# Fitting a Helical Minibinder to a PIN-Domain Protein

An exposed patch of aromatic and aliphatic side chains poses a chemical problem: a binder has to cover the greasy surface while satisfying the polar groups and charges around it. Here the patch belonged to a putative nucleic acid-binding protein with a PIN domain, from Archaeoglobaceae.

Target sequence: MSRVLIDSSLLIEYFKGNPKAVEIFENLKTSPVALLINPIVFSEVSYLFLRYSTKKSRFDFTPEVVKSSKIETLFVLLNSFGILDLTKEIVILAENIMVKYGLLPNDALILATCKFYGIKYLISLDGDFKEPCVKEGIELIESAEKLKLIE

Starting binder, 83 residues: NEEDRARAEVRRRYRIILQLHEAIREERDPDRIDRLFDQLAEQYRLLFAAANKLPQAELNQTRPLVWRAFRKLLEELARDANQ

A model of the two together, with the target as the first chain:
Amino acid sequence: MSRVLIDSSLLIEYFKGNPKAVEIFENLKTSPVALLINPIVFSEVSYLFLRYSTKKSRFDFTPEVVKSSKIETLFVLLNSFGILDLTKEIVILAENIMVKYGLLPNDALILATCKFYGIKYLISLDGDFKEPCVKEGIELIESAEKLKLIE
Amino acid sequence: NEEDRARAEVRRRYRIILQLHEAIREERDPDRIDRLFDQLAEQYRLLFAAANKLPQAELNQTRPLVWRAFRKLLEELARDANQ
Repeated sequence: MSRVLIDSSLLIEYFKGNPKAVEIFENLKTSPVALLINPIVFSEVSYLFLRYSTKKSRFDFTPEVVKSSKIETLFVLLNSFGILDLTKEIVILAENIMVKYGLLPNDALILATCKFYGIKYLISLDGDFKEPCVKEGIELIESAEKLKLIE
Repeated sequence: NEEDRARAEVRRRYRIILQLHEAIREERDPDRIDRLFDQLAEQYRLLFAAANKLPQAELNQTRPLVWRAFRKLLEELARDANQ
């Protein structure tokens, strides 16, 4: 069974209603693949959800605002994916990726997760992954049409 | 068998989730809305606990239904707040 890592950009754009992200996400149901995230994706999606909720409430960002943000429902939704661990080996891989490609740390940790676990498919709408994925032998899935490339 | 019980549990929890979504849309008391969202999170947790006992293809079919329902609920609440 193929394993696919999902980048934060897909989930964030999905919640924004971006038609491209919605199309990719909705078409994932047609394949028996394992859909995975890592702690970086969890962190980025959670933070942006809080940022949007705080703006609407007009409250300062406080523990009480976090508790009342409805974020527990988001956590359950994120836990519907498999969640891969970050390890020391992944950090070392990410350091090398940053030096080699100039990726920002979170993107480097996402790509390093693919390399460490031997995951050949990354779903992302972030163009910064294009060259690194080609060079590292990882198929970047940036459209619903490319989902058919998952073997 | 265990998978049949899990499927029945997923269906049961999904019906409850849809009822909670409707209750949230109709409720105007902020304290009651917060309590309904607490119940909603628990029902999502129970749904995916059951769905994780099913083959991967069934989990993959279930996930977007729940995610879509949640996204639509958030969109409706945002629209109503702007009125």

Nothing was measured in a lab: every structure and outcome came from computational prediction. Each mutant was made from, and compared with, the best design so far, called the template.

## 1. A41S and W67L

Ala41, in binder helix 2, touched the target's Glu72. Trp67, in helix 3, lay among the target's Leu11, Tyr14, Phe15, Phe25, Leu77, Leu78 and Phe81, and hydrogen-bonded to Ser80 and the Leu77 backbone. Binding was expected to be weaker than the template's.

Ser41 hydrogen-bonded to target Thr73, while Leu67 reached only target Tyr14, Phe25 and Leu77. Leucine probably underfilled the pocket, although the two effects could not be separated. Neither mutation was kept.

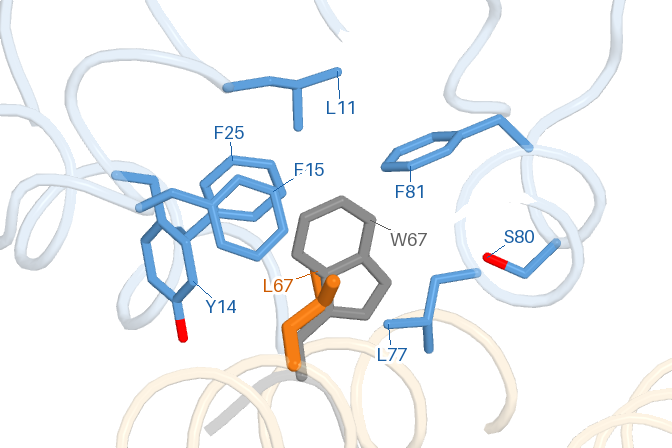
W67L, with the old side chain in gray, the new one in orange, and target residues including Tyr14, Phe25 and Leu77 in blue. Throughout, dashed lines are the polar contacts of just the one model drawn; the description keeps to bonds found in a majority of the models.

## 2. Y44K and W67N

The binder's Tyr44, in helix 2, rested on target Thr73 and Val76, and its Trp67 filled the aromatic pocket. The modelled interaction lost much of its strength against the template.

No reliable arrangement of the complex emerged. Both mutations put polar groups against largely nonpolar surface, a likely cause.

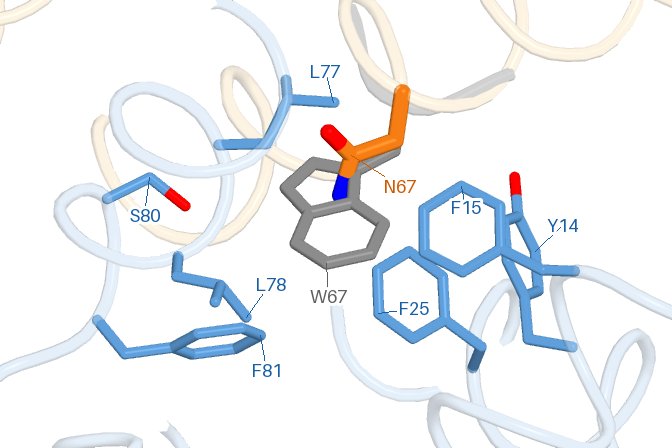
W67N, laid onto the template's pose, near target Tyr14, Phe25 and Leu77.

## 3. R63W and W67Y

Arg63, one turn from the binder's pocket-filling Trp67, touched target Leu35 and Phe81 and hydrogen-bonded to the side chain and backbone of target Ser80. The doubly mutated binder was predicted to grip far less tightly.

Its position became uncertain. Tryptophan may have crowded position 63, or tyrosine may have buried an unpaired hydroxyl.

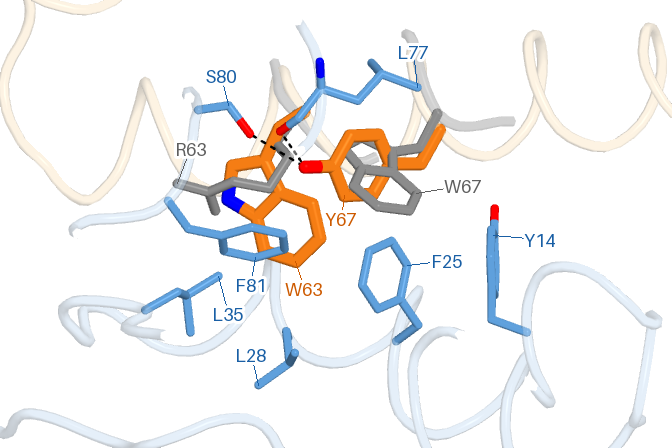
W67Y and R63W near target Phe25, Leu35, Ser80 and Phe81.

## 4. W67S

This mutation alone removed the indole that sat in the target's aromatic pocket. The computed interaction suffered greatly.

The binder could not be placed reliably. Serine was presumably too small and polar to replace a buried ring.

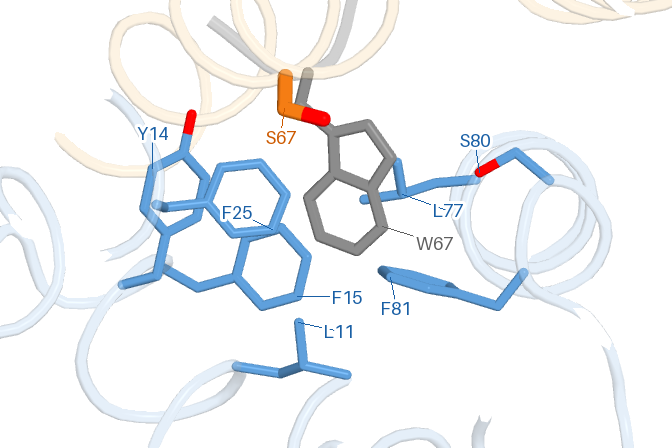
W67S among target Tyr14, Phe15, Phe25 and Phe81.

## 5. F37I and F48L

In binder helix 2, Phe37 leaned on target Lys70 and Phe48 on target Ser80. The predicted verdict was essentially unchanged binding, and the template stayed.

Ile37 still met target Lys70, and Leu48 touched target Val76 and Ser80. Aliphatic side chains apparently served as well as rings here.

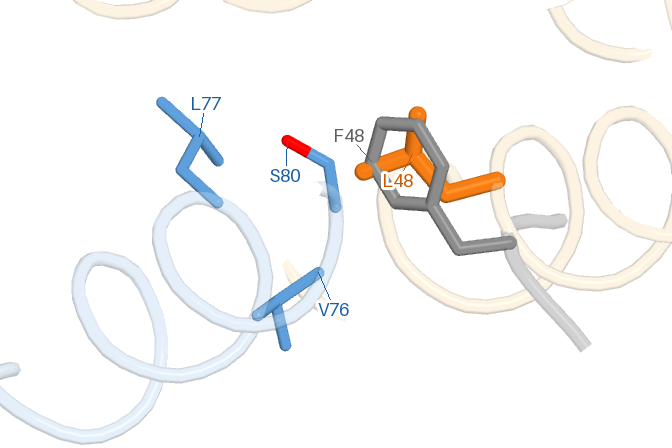
F48L beside target Val76, Leu77 and Ser80.

## 6. R63P and R71Y

In binder helix 3, Arg63 hydrogen-bonded to target Ser80, and Arg71 lay across target Tyr14 and Phe15. Introduced into the template, the mutations produced a large loss in predicted binding.

No dependable complex resulted. Proline lacks a backbone amide hydrogen and, next to the binder's Pro64, may have distorted the helix; the share due to R71Y was unknown.

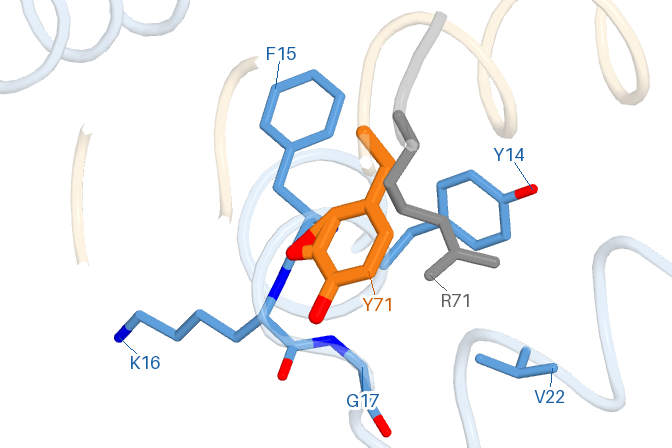
R71Y near target Tyr14, Phe15 and Lys16.

## 7. R63H and W67I

The binder's Arg63 and Trp67 both touched target Phe81 and hydrogen-bonded to target Ser80. For this mutant, binding was expected to be far weaker than the template's.

Its contacts could not be assigned. Shortening both side chains plausibly gave up hydrogen bonds without compensating packing.

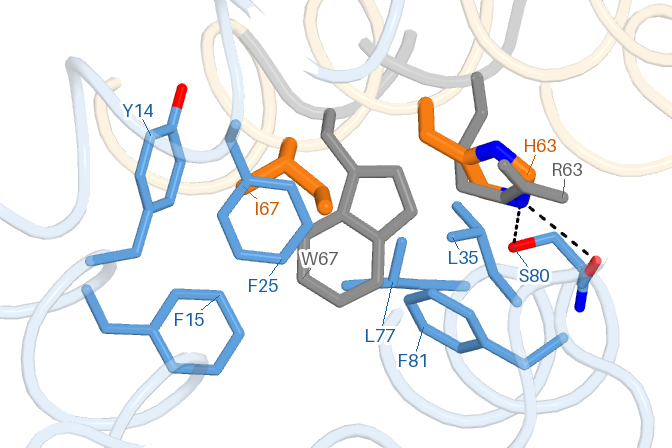
W67I and R63H near target Phe25, Leu35, Ser80 and Phe81.

## 8. R63N

Only the binder's Arg63 changed, where it had spanned target Leu35, Ser80 and Phe81. The modelled interaction lost a great deal of strength.

The binder had no settled placement, so this position mattered in itself. A short, polar amide probably matched neither arginine's reach nor its nonpolar contact.

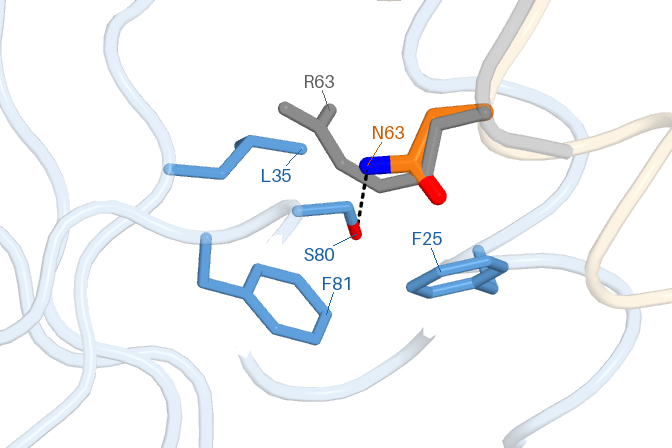
R63N beside target Phe25, Leu35, Ser80 and Phe81.

## 9. N60H and W67F

In binder helix 3, Asn60 hydrogen-bonded to the backbone of target Ser31 and Val33, while Trp67 occupied the pocket. This form was predicted to grip much less tightly.

No trustworthy geometry emerged. Histidine may have failed to reproduce the amide's bonds to that loop, though the smaller ring at 67 could also have contributed.

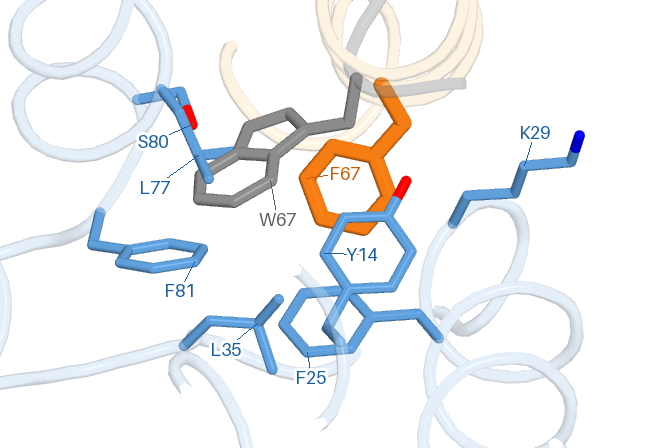
W67F near target Tyr14, Phe25, Leu77 and Phe81.

## 10. F48M and N60T

The binder's Phe48 touched target Ser80, and its Asn60 held the target's loop backbone. The computed interaction suffered severely.

The complex was left undefined. Since position 48 had already tolerated leucine, suspicion fell on threonine, probably too short to bridge the loop.

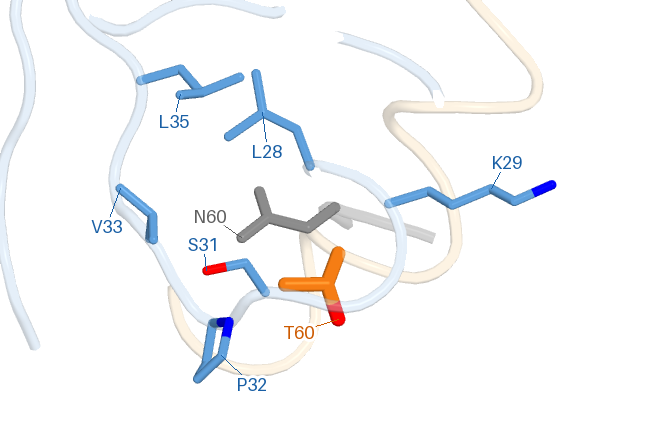
N60T beside target Ser31, Pro32 and Val33.

## 11. Y44Q and A57I

The binder's Tyr44 covered target Thr73 and Val76, and Ala57, in helix 3, touched target Pro32. The computed verdict was about the same binding, so the template was retained.

The binder, however, sat differently. Gln44 touched target Leu35 and hydrogen-bonded to the backbone of that residue and Ser80, while Ile57 had no lasting partner. The tie therefore said little about either mutation in the original orientation.

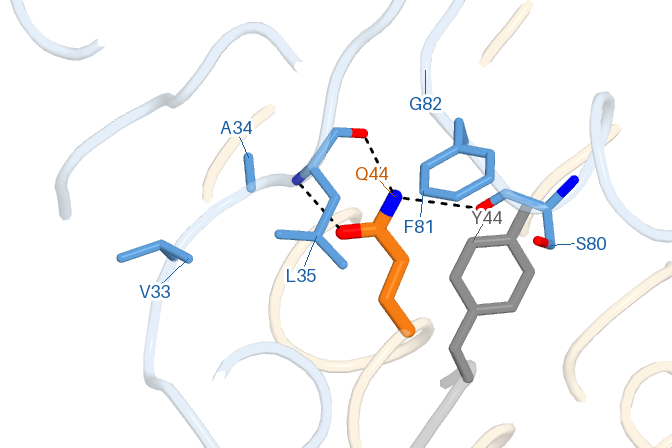
Y44Q, with the old binder laid onto the new pose, near target Leu35 and Ser80.

## 12. R45V and W67Y

Arg45, in binder helix 2, rested against target Val76, and Trp67 sat in the aromatic pocket. Together the mutations produced a large predicted loss in binding.

No convincing placement was found. As in mutant 3, burying a hydroxyl was a possible cost, but neither mutant isolated it.

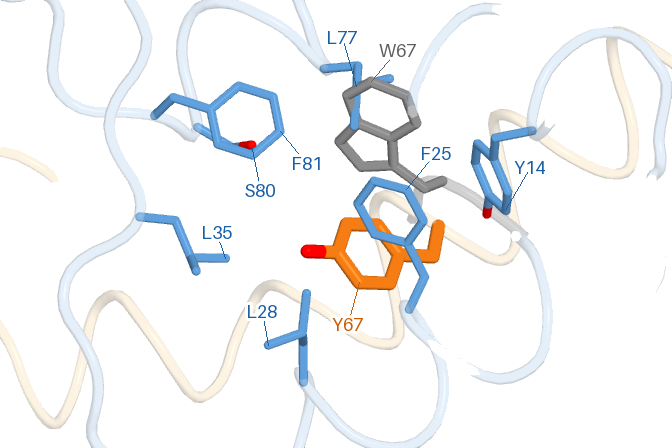
W67Y among target Tyr14, Phe25, Leu77 and Phe81.

## 13. R63I and W67F

The binder's Arg63 and Trp67 lay side by side over target Phe81, each hydrogen-bonded to target Ser80. Binding was expected to be far stronger than the template's, and this mutant became the new template.

Ile63 contacted target Phe25, Ser80 and Phe81, and Phe67 nestled among target Tyr14, Phe15, Phe25, Leu77 and Phe81. The binder's Phe48, Gln56 and Asn60 gained contacts with target Leu77, Pro32 and Leu35, respectively. A snug nonpolar fit apparently outweighed the lost hydrogen bonds. The credit belonged to the pair, since W67F had fared badly alongside N60H.

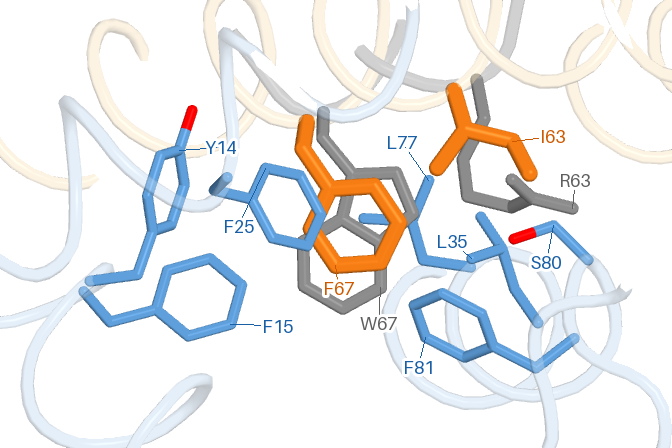
W67F and R63I among target Tyr14, Phe25, Leu77 and Phe81.

## 14. F48L and L74F

The binder's Phe48 now touched target Leu77 and Ser80, and its Leu74, in helix 3, met target Phe49. The modelled interaction lost much of the template's strength.

Leu48 touched target Val76 and Ser80, and Phe74 reached target Phe49 and Tyr52, but the binder's Ile63 left target Phe25. F48L had been tolerated in mutant 5, so the bulkier Phe74 may have shifted the helix, though the template had since changed.

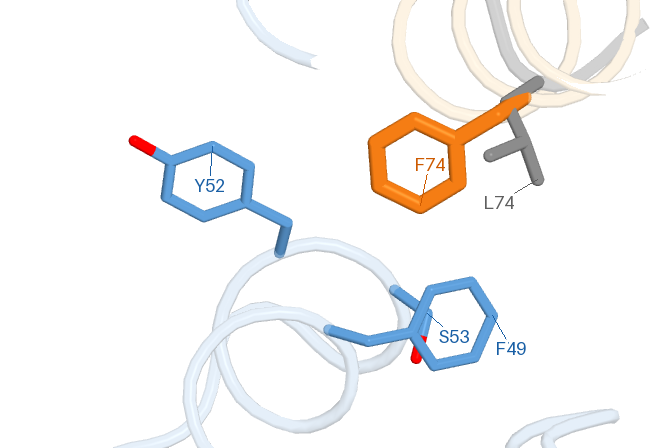
L74F near target Phe49, Tyr52 and Ser53.

## 15. F70I

Phe70, in binder helix 3, lay among target Phe15, Phe49, Thr73 and Leu77. The F70I form was predicted to grip far less tightly.

Its placement was unreliable. A shorter, branched side chain probably could not fill the space that the flat ring had occupied.

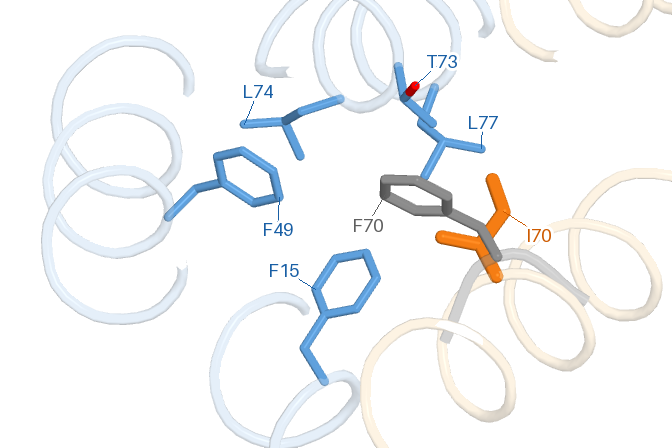
F70I among target Phe15, Phe49, Thr73 and Leu77.

## 16. F70Y

The same binder ring, between target Phe15, Phe49, Thr73 and Leu77, received a hydroxyl. The computed interaction benefited, and F70Y joined the template.

Tyr70 exchanged target Phe49 for target Leu74 and kept its other partners. Some outlying contacts vanished, including a hydrogen bond from binder Asn82 to target Lys55. The ring may have seated better, but the hydroxyl showed no hydrogen bond to the target, and the contacts did not clearly explain the gain.

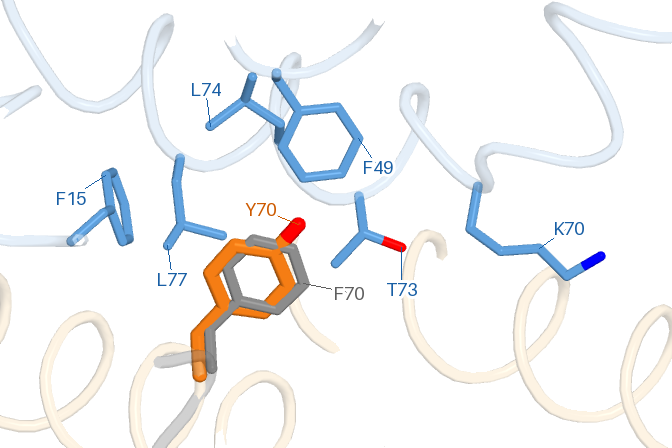
F70Y among target Phe15, Thr73, Leu74 and Leu77.

## 17. Q19E and Q43E

Neither Gln19, in binder helix 1, nor Gln43, in helix 2, consistently touched the target. The predicted verdict was roughly unchanged binding, and neither mutation was kept.

The glutamates found no partners either, so their charges were presumably too remote to matter.

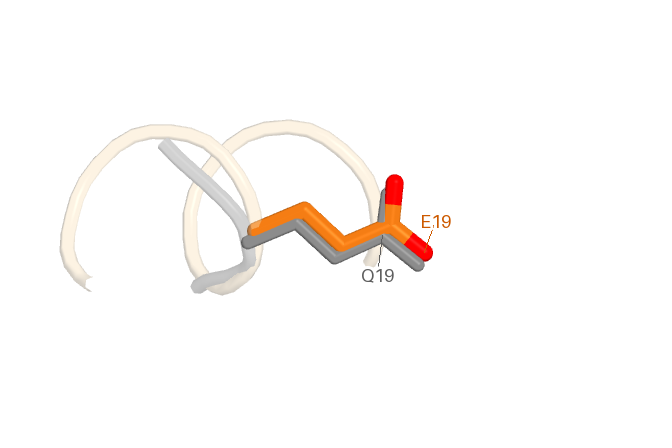
Q19E, with no target residue near enough to draw.

## 18. A57R and P64V

In binder helix 3, Ala57 grazed target Pro32, and Pro64 touched target Phe25 and Glu26. Introduced into the template, the mutations produced a gain in predicted binding, and both were carried forward.

Arg57 lay against target Pro32 and hydrogen-bonded to the Thr30 backbone. Val64 kept proline's partners and added target Leu28 and Lys29, although binder Ile63 lost target Phe25 and Phe81. The new bond, wider packing or a more regular helix could each have helped.

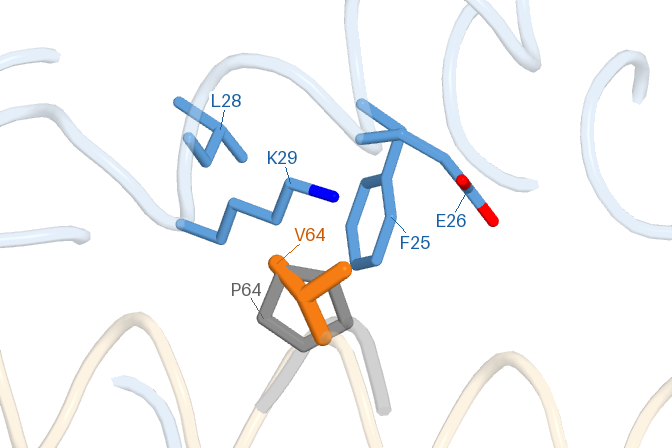
P64V beside target Phe25, Glu26, Leu28 and Lys29.

## 19. F37Y and F48Y

The binder's Phe37 rested on target Lys70, and its Phe48 on target Val76 and Ser80. Binding was expected to be on par with the template's, which stayed in place.

Both tyrosines kept those partners, suggesting that these edge positions had room for hydroxyls but little use for them.

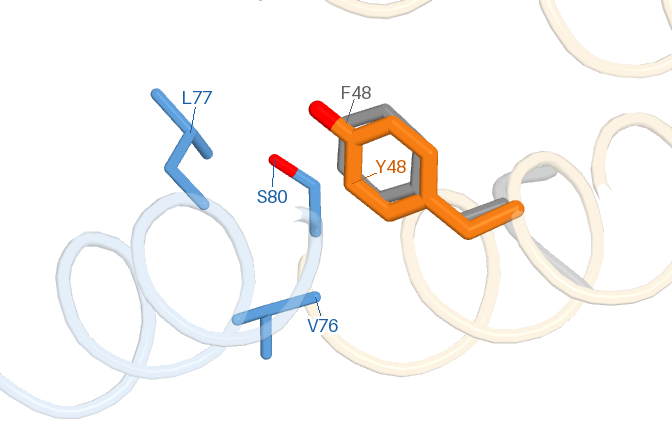
F48Y beside target Val76, Leu77 and Ser80.

## What this target wanted from a binder

The best design was mutant 18, which carried A57R, R63I, P64V, W67F and F70Y and was predicted to bind far better than the starting binder.

Final sequence: NEEDRARAEVRRRYRIILQLHEAIREERDPDRIDRLFDQLAEQYRLLFAAANKLPQRELNQTIVLVFRAYRKLLEELARDANQ

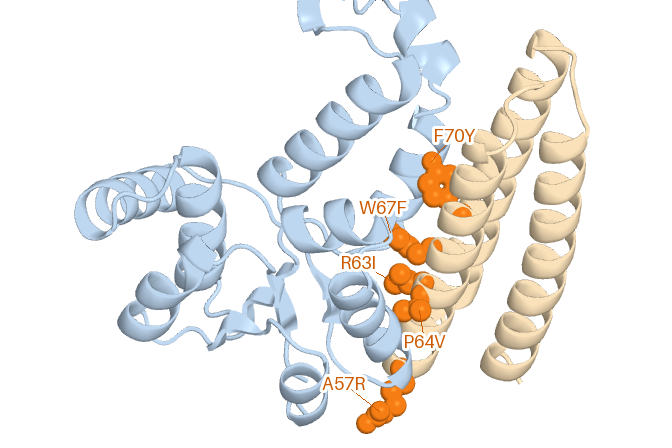
The final complex, with the target pale blue, the binder pale orange and the side chains that differ from the start as orange spheres.

The predictions favored an interface carried by binder helix 3. Position 67 needed a large nonpolar ring for the pocket around target Tyr14, Phe25 and Phe81, and did best as phenylalanine paired with Ile63. Position 70 favored an aromatic ring, tyrosine above phenylalanine. Beside this core, the predictions favored keeping Asn60 bonded to the target's loop backbone and adding Arg57 together with Val64. Helix 2 was more forgiving, accepting aliphatic or aromatic pairs at 37 and 48.

The clearest things to avoid were serine at 67, asparagine at 63 and isoleucine at 70, each predicted to be very costly alone. Aliphatic residues or tyrosine at 67, proline at 63, phenylalanine at 74 and replacements for Asn60 also looked unfavorable, though they were seen only in double mutants.